# Side-chain preferences of a minibinder against a copper(I)-binding protein

Target, a copper(I)-binding protein from Betaproteobacteria: MTSLHTVSPLSRRTWLVGSALLGLALALPAAAHDFKHGTLRIDHPYATPTGAGMANGAVYFRAIENTGAEPDRLLSASTPIAQSVELHRMQVDDGVMRMRPIEAMDLPAKTTVSLRHGQPLHLMLMGLQRPLVLGERFALTLRFERAGEREVMVWVQQPRAGSAAHAH

Starting minibinder, 72 residues: MEVYRAPGVEVRADPESGEIEARIARPDESSARSLARIVEEIRRRAGRSLARERAYLQARQMLDGLREMLAQ

Modelled complex:
Amino acid sequence: MTSLHTVSPLSRRTWLVGSALLGLALALPAAAHDFKHGTLRIDHPYATPTGAGMANGAVYFRAIENTGAEPDRLLSASTPIAQSVELHRMQVDDGVMRMRPIEAMDLPAKTTVSLRHGQPLHLMLMGLQRPLVLGERFALTLRFERAGEREVMVWVQQPRAGSAAHAH
Amino acid sequence: MEVYRAPGVEVRADPESGEIEARIARPDESSARSLARIVEEIRRRAGRSLARERAYLQARQMLDGLREMLAQ
């Protein structure tokens, strides 16, 4: 005859806490072109499109800023869309330009490092698993000596007018 | 070792090490045009060779760097 009864408020309390934490976790920046982690700001990672037969690509950044009092270094990077990532430096000396792979990129304290097209430093994606298609994005994990690992989203775009827009 | 030449510019690419070098006689618009011709030549020859694809991307970066220097 009497079968009443209902469930207790305890499950609502748990639900509310979970919802609040989930809501905070979902409050990501809508335009993720600027990635901040502690004292590092990784500004606008981008790549240029590749043709269907190209096995390699390049990744650039508008800048990486270290606002901290301690220097840092970018040691390596990885992405699921390439077999490996190489760090490269271009040097210019007495009319000779040389480009070489390097083991790390320095990020001095209180400094902004430019990694746009035409700047000395960039990343090269080796062994692409698929073409880089204009308008798409892919994940890139950066490993810093002090800051640790940071995942960013790389936007595939044409170079913009300005210092990096001098493709033929 | 692969070597590419145009007026005022010579590019050497080592496909084994992945290193590339460009010697530019004068950093001027003529040298930029010569380097651009070399970049296009490497692109045409790249095909399915990973080493040549790397050289093409590196040479494009060198051209961008030269153009940055000229724009200052």

The site is a methionine-rich surface of strands and loops. Strand 3 of the binder pairs with the target backbone at G95, M97 and M99, while helix 2 crosses from target M54 and N56 toward Y60 and H117. All structures here are predicted, and all outcomes are computed from their interfaces rather than measured. Each step makes one or more replacements in the template, the best design so far.

## Helix 2 and the adjoining strand

Step 1 makes the replacement D64E, at an aspartate resting against target H117. It is predicted to be harmless but brings no gain, so the template stays. The longer glutamate finds no stable partner, suggesting that the histidine contact matters little.

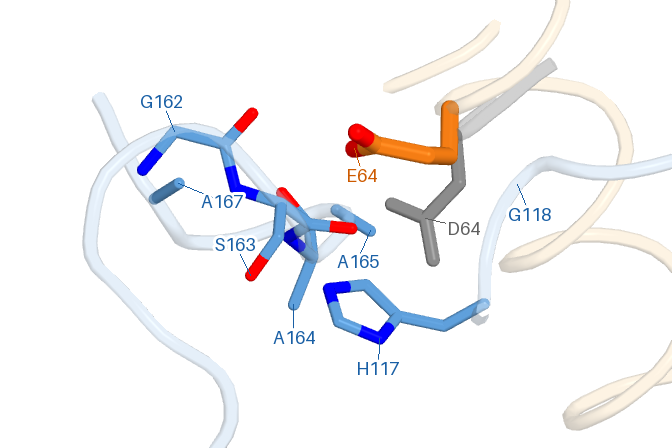
D64E near target H117 and G118, with the old side chain gray, the new one orange and target residues blue. In every panel, a dashed line is a polar contact in that particular model; some don't hold up in repeat predictions, and the text doesn't count them.

In step 2, Q61P removes a glutamine that hydrogen-bonds to target Y60 and lies against M99 and H122. The change is computed to be unfavorable. Proline keeps the packing but loses the hydrogen bond and may strain the helix; new bonds elsewhere, to target A55 and Q119, apparently do not compensate.

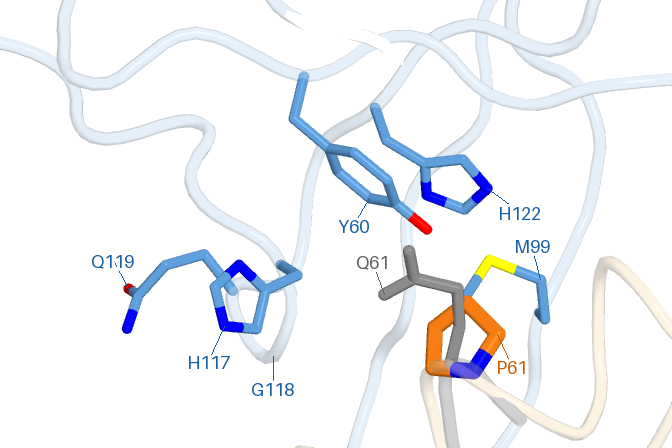
Q61P with target Y60, M99 and H122.

Step 3, L66R, alters a leucine that only grazes target M97. The effect is predicted to be neutral, and leucine stays. Arginine makes the same marginal contact, so this position probably lies far enough out to accept a charge.

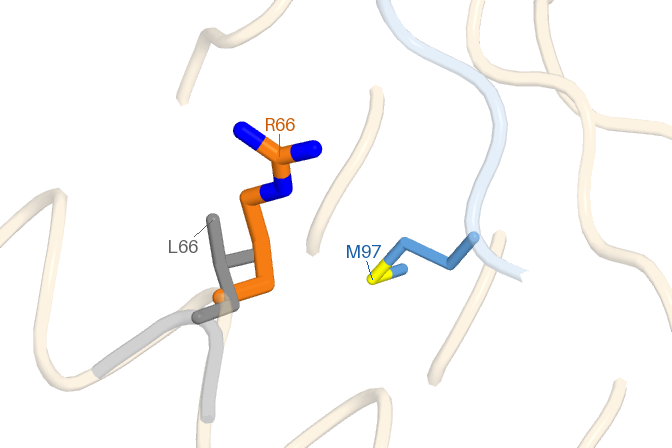
L66R beside target M97.

Step 4 introduces A22G/L50Y/R54D. Binder A22 pairs with the backbone of target M97, L50 brushes target N56, and R54 forms a salt bridge with target E86. The set is predicted to be very harmful, and no reliable complex emerges. Aspartate could repel E86 and glycine could loosen the strand, but their effects cannot be separated.

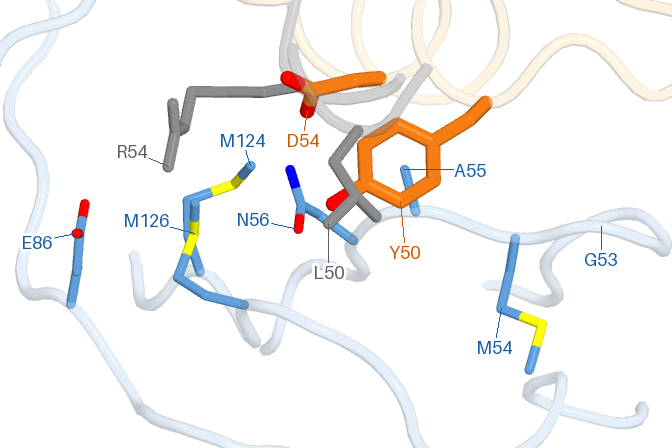
R54D and L50Y with target N56, E86 and M126.

Q61F, step 5, again replaces the glutamine bonded to target Y60. It is predicted to be harmless, without displacing the template. The ring lies against target A58, M99, H122 and M124, and this broader packing plausibly offsets the missing hydrogen bond.

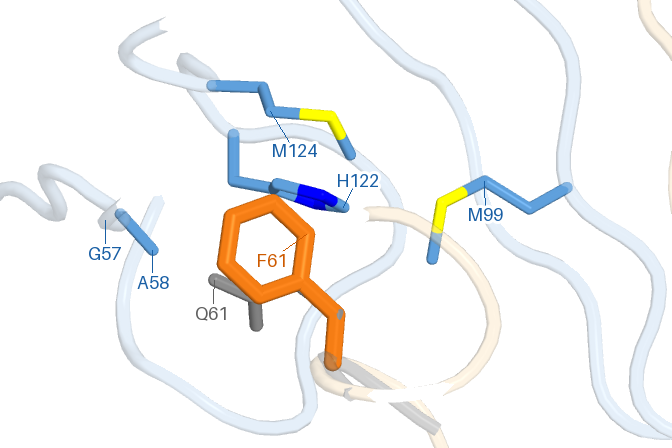
Q61F among target A58, M99, H122 and M124, with the old binder superimposed on the new pose.

Step 6, R60A, shortens an arginine that scarcely reaches target H168. This is computed to be highly unfavorable, leaving the binder's placement uncertain. So faint a contact does not explain the result.

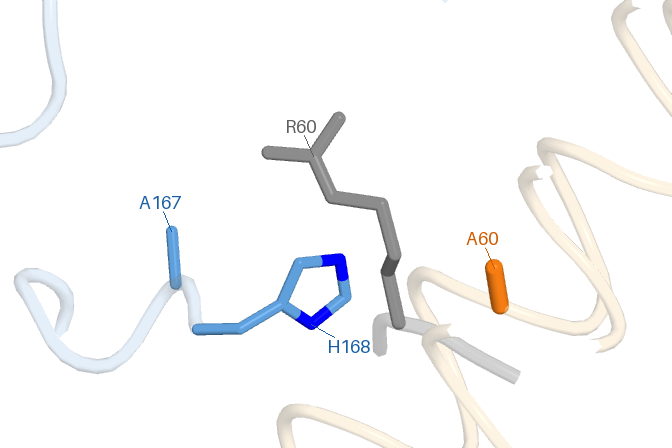
R60A near target A167 and H168, with the variant superimposed on the earlier pose.

Step 7 combines I24L/G47Q/E53L. Binder I24 bonds to the backbone of target G95 and touches M97; binder G47 has no regular partner, and E53 skims target residues 53–56. The combination is predicted to be severely harmful, yielding no dependable model. Losing a strand-favoring branched residue, or placing leucine beside polar backbone groups, could be responsible.

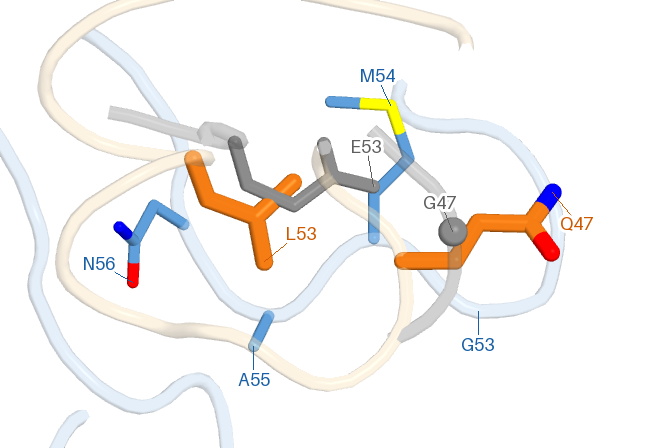
E53L and G47Q with target G53, M54, A55 and N56.

## The H117–G118 loop and the strand edge

In step 8, E68A trims a glutamate in light contact with target H117 and G118. The replacement is predicted to be helpful and enters the template. Alanine settles against G118, perhaps because a small, uncharged group fits closer to the loop. Binder E53 gains contact with target A55, while binder E19 and I20 release target R100 and M99.

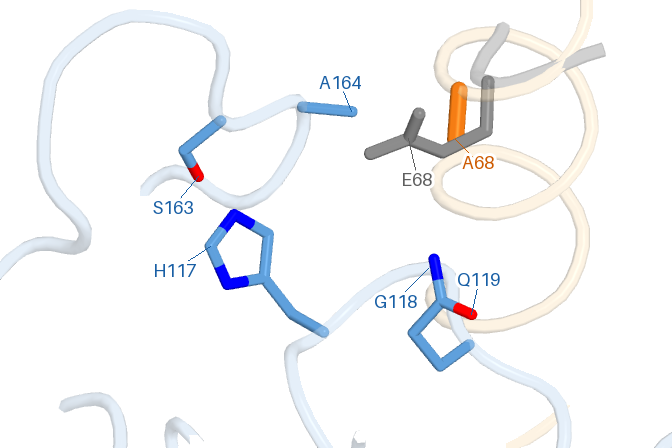
E68A beside target H117, G118 and Q119.

Step 9 applies D64E to this template, where the aspartate just reaches target Y60, H117 and G118. Here it is computed to be unfavorable. Glutamate brushes only H117, and binder M62 loses target M99, although binder E19 and I20 regain their partners. These shifts offer no clear reason for the difference from step 1.

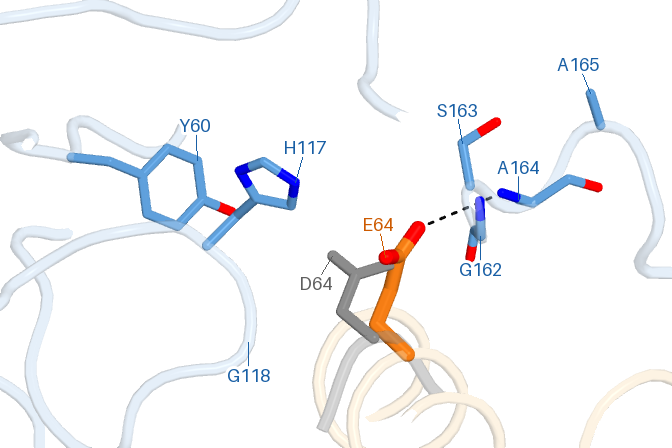
D64E with target Y60, H117 and G118.

Step 10, E21F, replaces a glutamate that lies against target V96 and forms a salt bridge with R98. It is predicted to be very harmful. Phenylalanine still touches R98 but cannot balance its charge, the likely source of the penalty; the V96 contact also disappears.

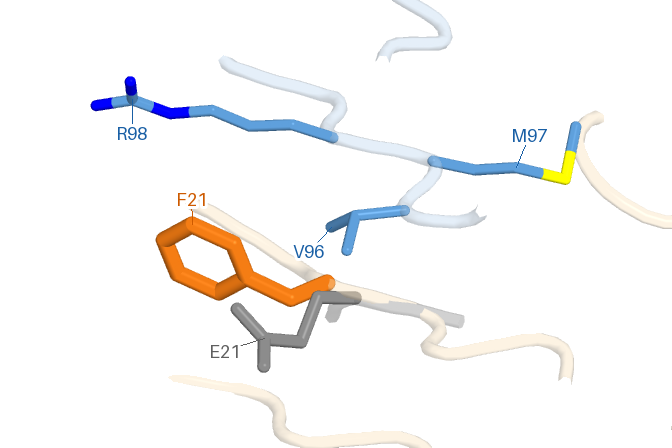
E21F with target V96, M97 and R98.

## The methionine patch and the G53–A55 loop

Step 11 makes Y56F/M62W/A68L, at residues that respectively contact target M54, the M97–M99 stretch and G118. Together they are computed to be strongly unfavorable, and the binder cannot be placed with confidence. Tryptophan and leucine may crowd their sites, though the lost tyrosine hydroxyl could also matter.

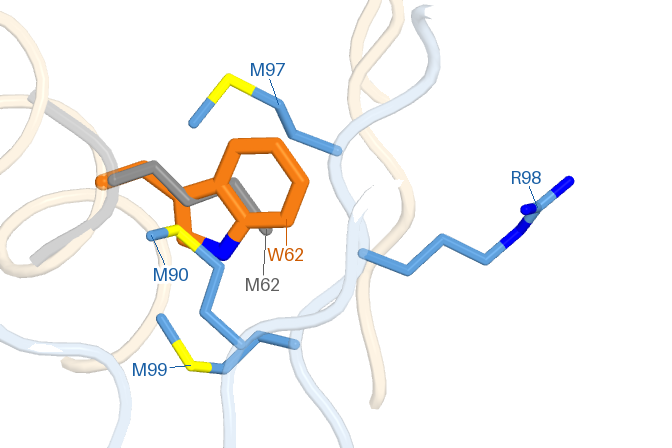
M62W with target M90, M97, R98 and M99.

Step 12 joins E53Q/Q61P/D64E. Binder E53 touches target M54 and bonds to the A55 backbone; binder Q61 bonds to target Y60 and H122; and D64 lightly meets target Y60, H117 and G118. The trio is predicted to be harmful. Q53 adds a hydrogen bond to target N56, but P61 forfeits those of the glutamine. Both Q61P and D64E have been unfavorable alone, so either may contribute.

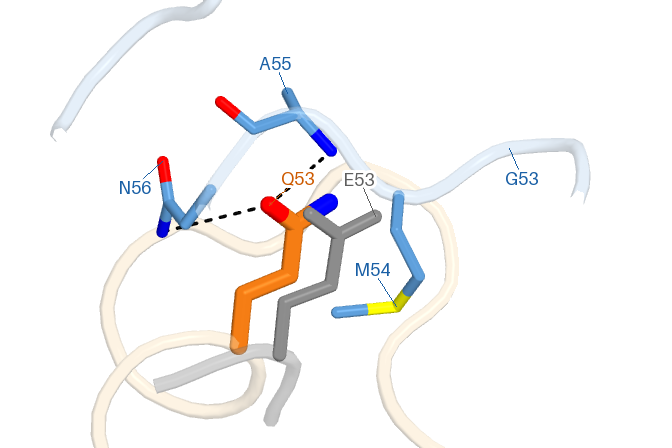
E53Q beside target G53, M54, A55 and N56.

Step 13, E53Q/Q61E/G65F, changes the same E53 and Q61, along with a glycine that hardly reaches target M90 and G118. The set is computed to be favorable and becomes the template. Q53 bonds to the backbone of target G53 and A55, E61 keeps the bond to target Y60, and F65 nestles among target M90, V92, M97 and P120. Covering this hydrophobic patch is a plausible source of the gain, although no replacement is isolated.

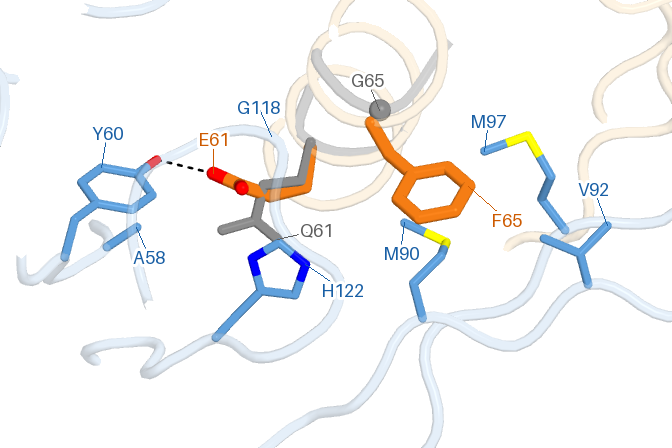
Q61E and G65F with target Y60, M90, V92, M97 and H122.

## Helix 1 and the central face of helix 2

In step 14, S31G alters a helix 1 serine with no lasting target contact. The change is predicted to be harmful. Glycine has no partner either, and binder A68 loses target G118. A more flexible helix could act indirectly, but the contacts do not establish a cause.

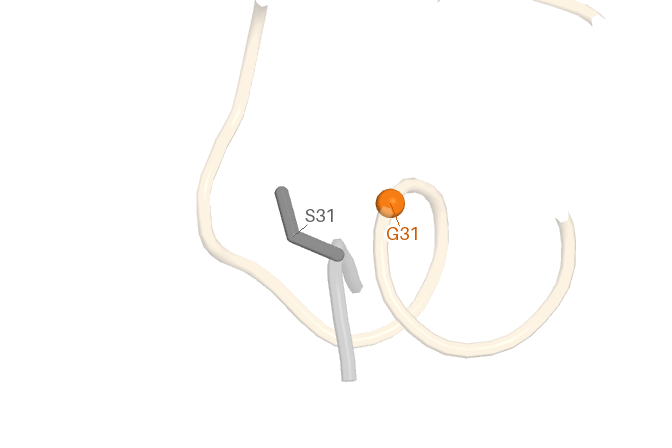
S31G, with no target residue close enough to draw.

Step 15 introduces Q53L/R60Y/M62Y. Binder Q53 bonds to target G53 and A55, R60 grazes target T48, and M62 lies against target M90, M97 and R98. The result is computed to be very unfavorable. The binder shifts, its new Y60 meeting target M54 and its Y62 bonding to the backbone of target M97 and M99. However, L53 holds no partner and binder L57 leaves target G57 and M124, losses that may outweigh the additions.

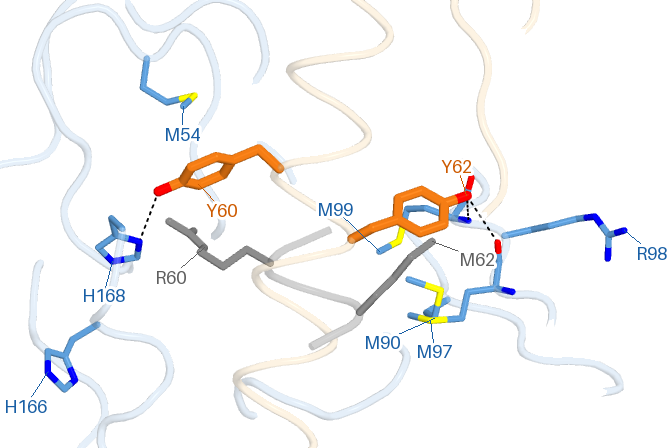
M62Y and R60Y with target M54, M90, M97 and M99.

Step 16 makes I42A/L57A/D64E. Binder I42 has no consistent partner, L57 rests on target N56, G57 and M124, and D64 skims target H117 and G118. This combination is predicted to be helpful and is carried forward. A42 remains out of contact, A57 keeps only target N56, and E64 brushes target P159. The binder repositions, restoring its E19 and I20 contacts with target R100 and M99. Less bulk at 57 may let it seat differently; the restored contacts alone are an unlikely explanation, since unfavorable variants also show them.

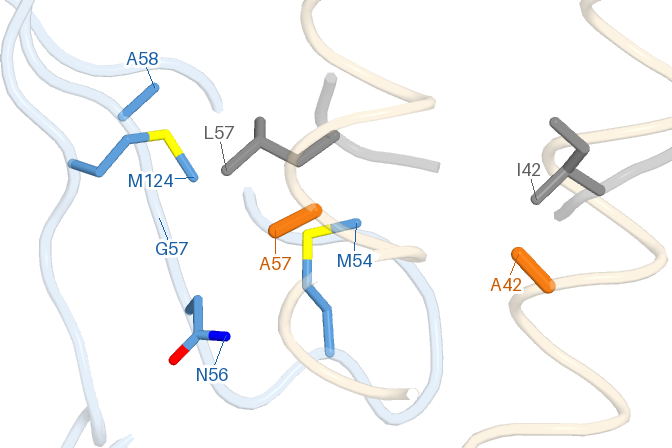
L57A and I42A with target N56, G57 and M124.

Step 17 combines Q53L/R54F/Q58S. Binder Q53 bonds to target G53, A55 and N56; R54 pairs with target E86 and touches M126; and Q58 contacts target H88 and M99. The set is predicted to be highly harmful. The binder moves, leaving L53 and F54 just within reach of target N56, and S58 of target M124. Loss of the hydrogen bonds and salt bridge probably loosens this end of the helix.

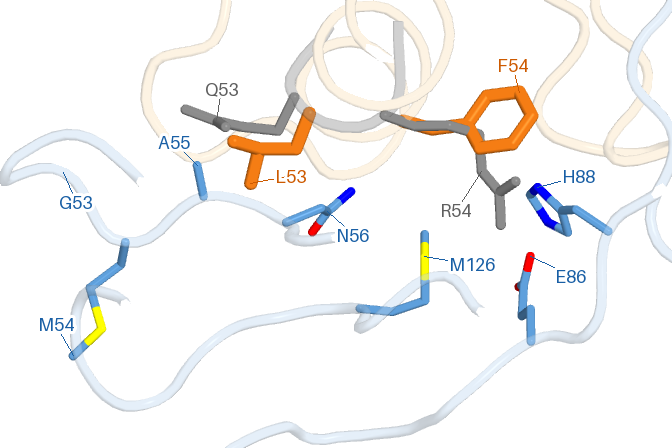
Q53L and R54F with target G53, A55, N56, E86 and M126.

In step 18, A51D/A57L/E61Q replaces an alanine without a partner, another touching target N56, and the glutamate that meets target A58 and bonds to Y60. It is computed to be strongly unfavorable. D51 remains unengaged, L57 contacts target N56 and G57, and Q61 lies on target M99 and H122 without the Y60 bond. Bonds to target N56 and P49 also vanish, perhaps because the added bulk disturbs the seating, though the altered charges could contribute.

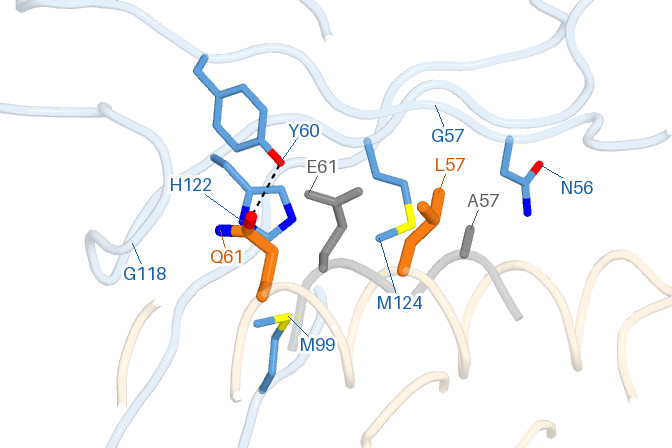
E61Q and A57L with target N56, G57, Y60, M99 and H122.

Step 19, E61Q/F65G/A71I, changes that same glutamate, the phenylalanine covering target M90, V92, M97, G118 and Q119, and an alanine grazing target G162. The replacements are predicted to be very harmful. Q61 retains the bond to target Y60, but G65 scarcely reaches the methionines, I71 finds no partner, and binder Q53 loses target A55. Uncovering the hydrophobic patch is a likely cause, though it is not tested alone.

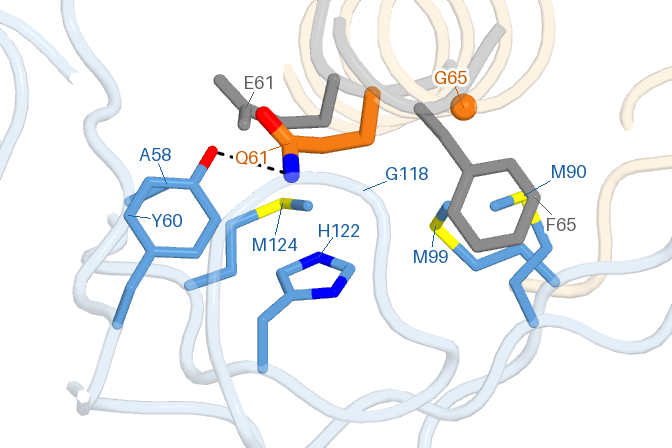
E61Q and F65G with target Y60, M90, M99 and H122.

## The interface as a whole

The best design is the template from step 16, carrying I42A/E53Q/L57A/Q61E/D64E/G65F/E68A. It is computed to be far more favorable than the start, with a confidently predicted interface.

Its sequence: MEVYRAPGVEVRADPESGEIEARIARPDESSARSLARIVEEARRRAGRSLARQRAYAQAREMLEFLRAMLAQ

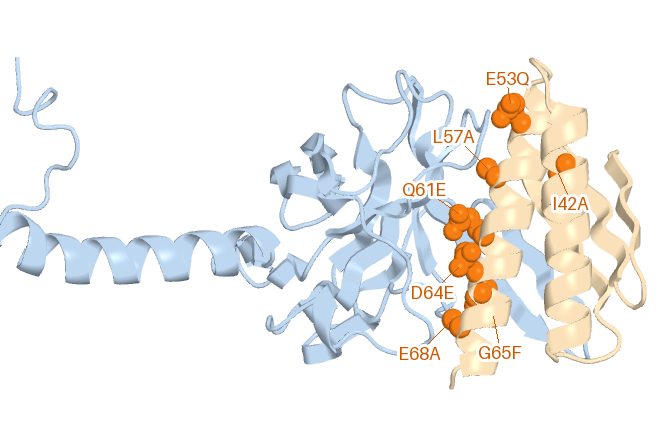
The final complex, with the target pale blue, the binder pale orange and side chains that differ from the start as orange spheres.

The predictions favor a binder that pairs its I20, A22 and I24 with the target's strand edge and matches the charges around the site: an acid at 21 for target R98 and, on less direct evidence, a base at 54 for target E86. Along helix 2, they favor a hydrogen-bond donor at 53 for the target's G53–A55 backbone, glutamine at 58, arginine at 60, and glutamate at 61 facing target Y60. Methionine at 62 and phenylalanine at 65 cover target M90 and M97, while alanine suits 68 and, in the final arrangement, 57. Many of these preferences rest on grouped replacements.

Among single replacements, the predictions argue against phenylalanine at 21, glycine at 31, alanine at 60 and proline at 61. Leucine at 53, loss of arginine at 54 and large aromatics at 62 appear only in strongly unfavorable combinations, and so also warrant caution.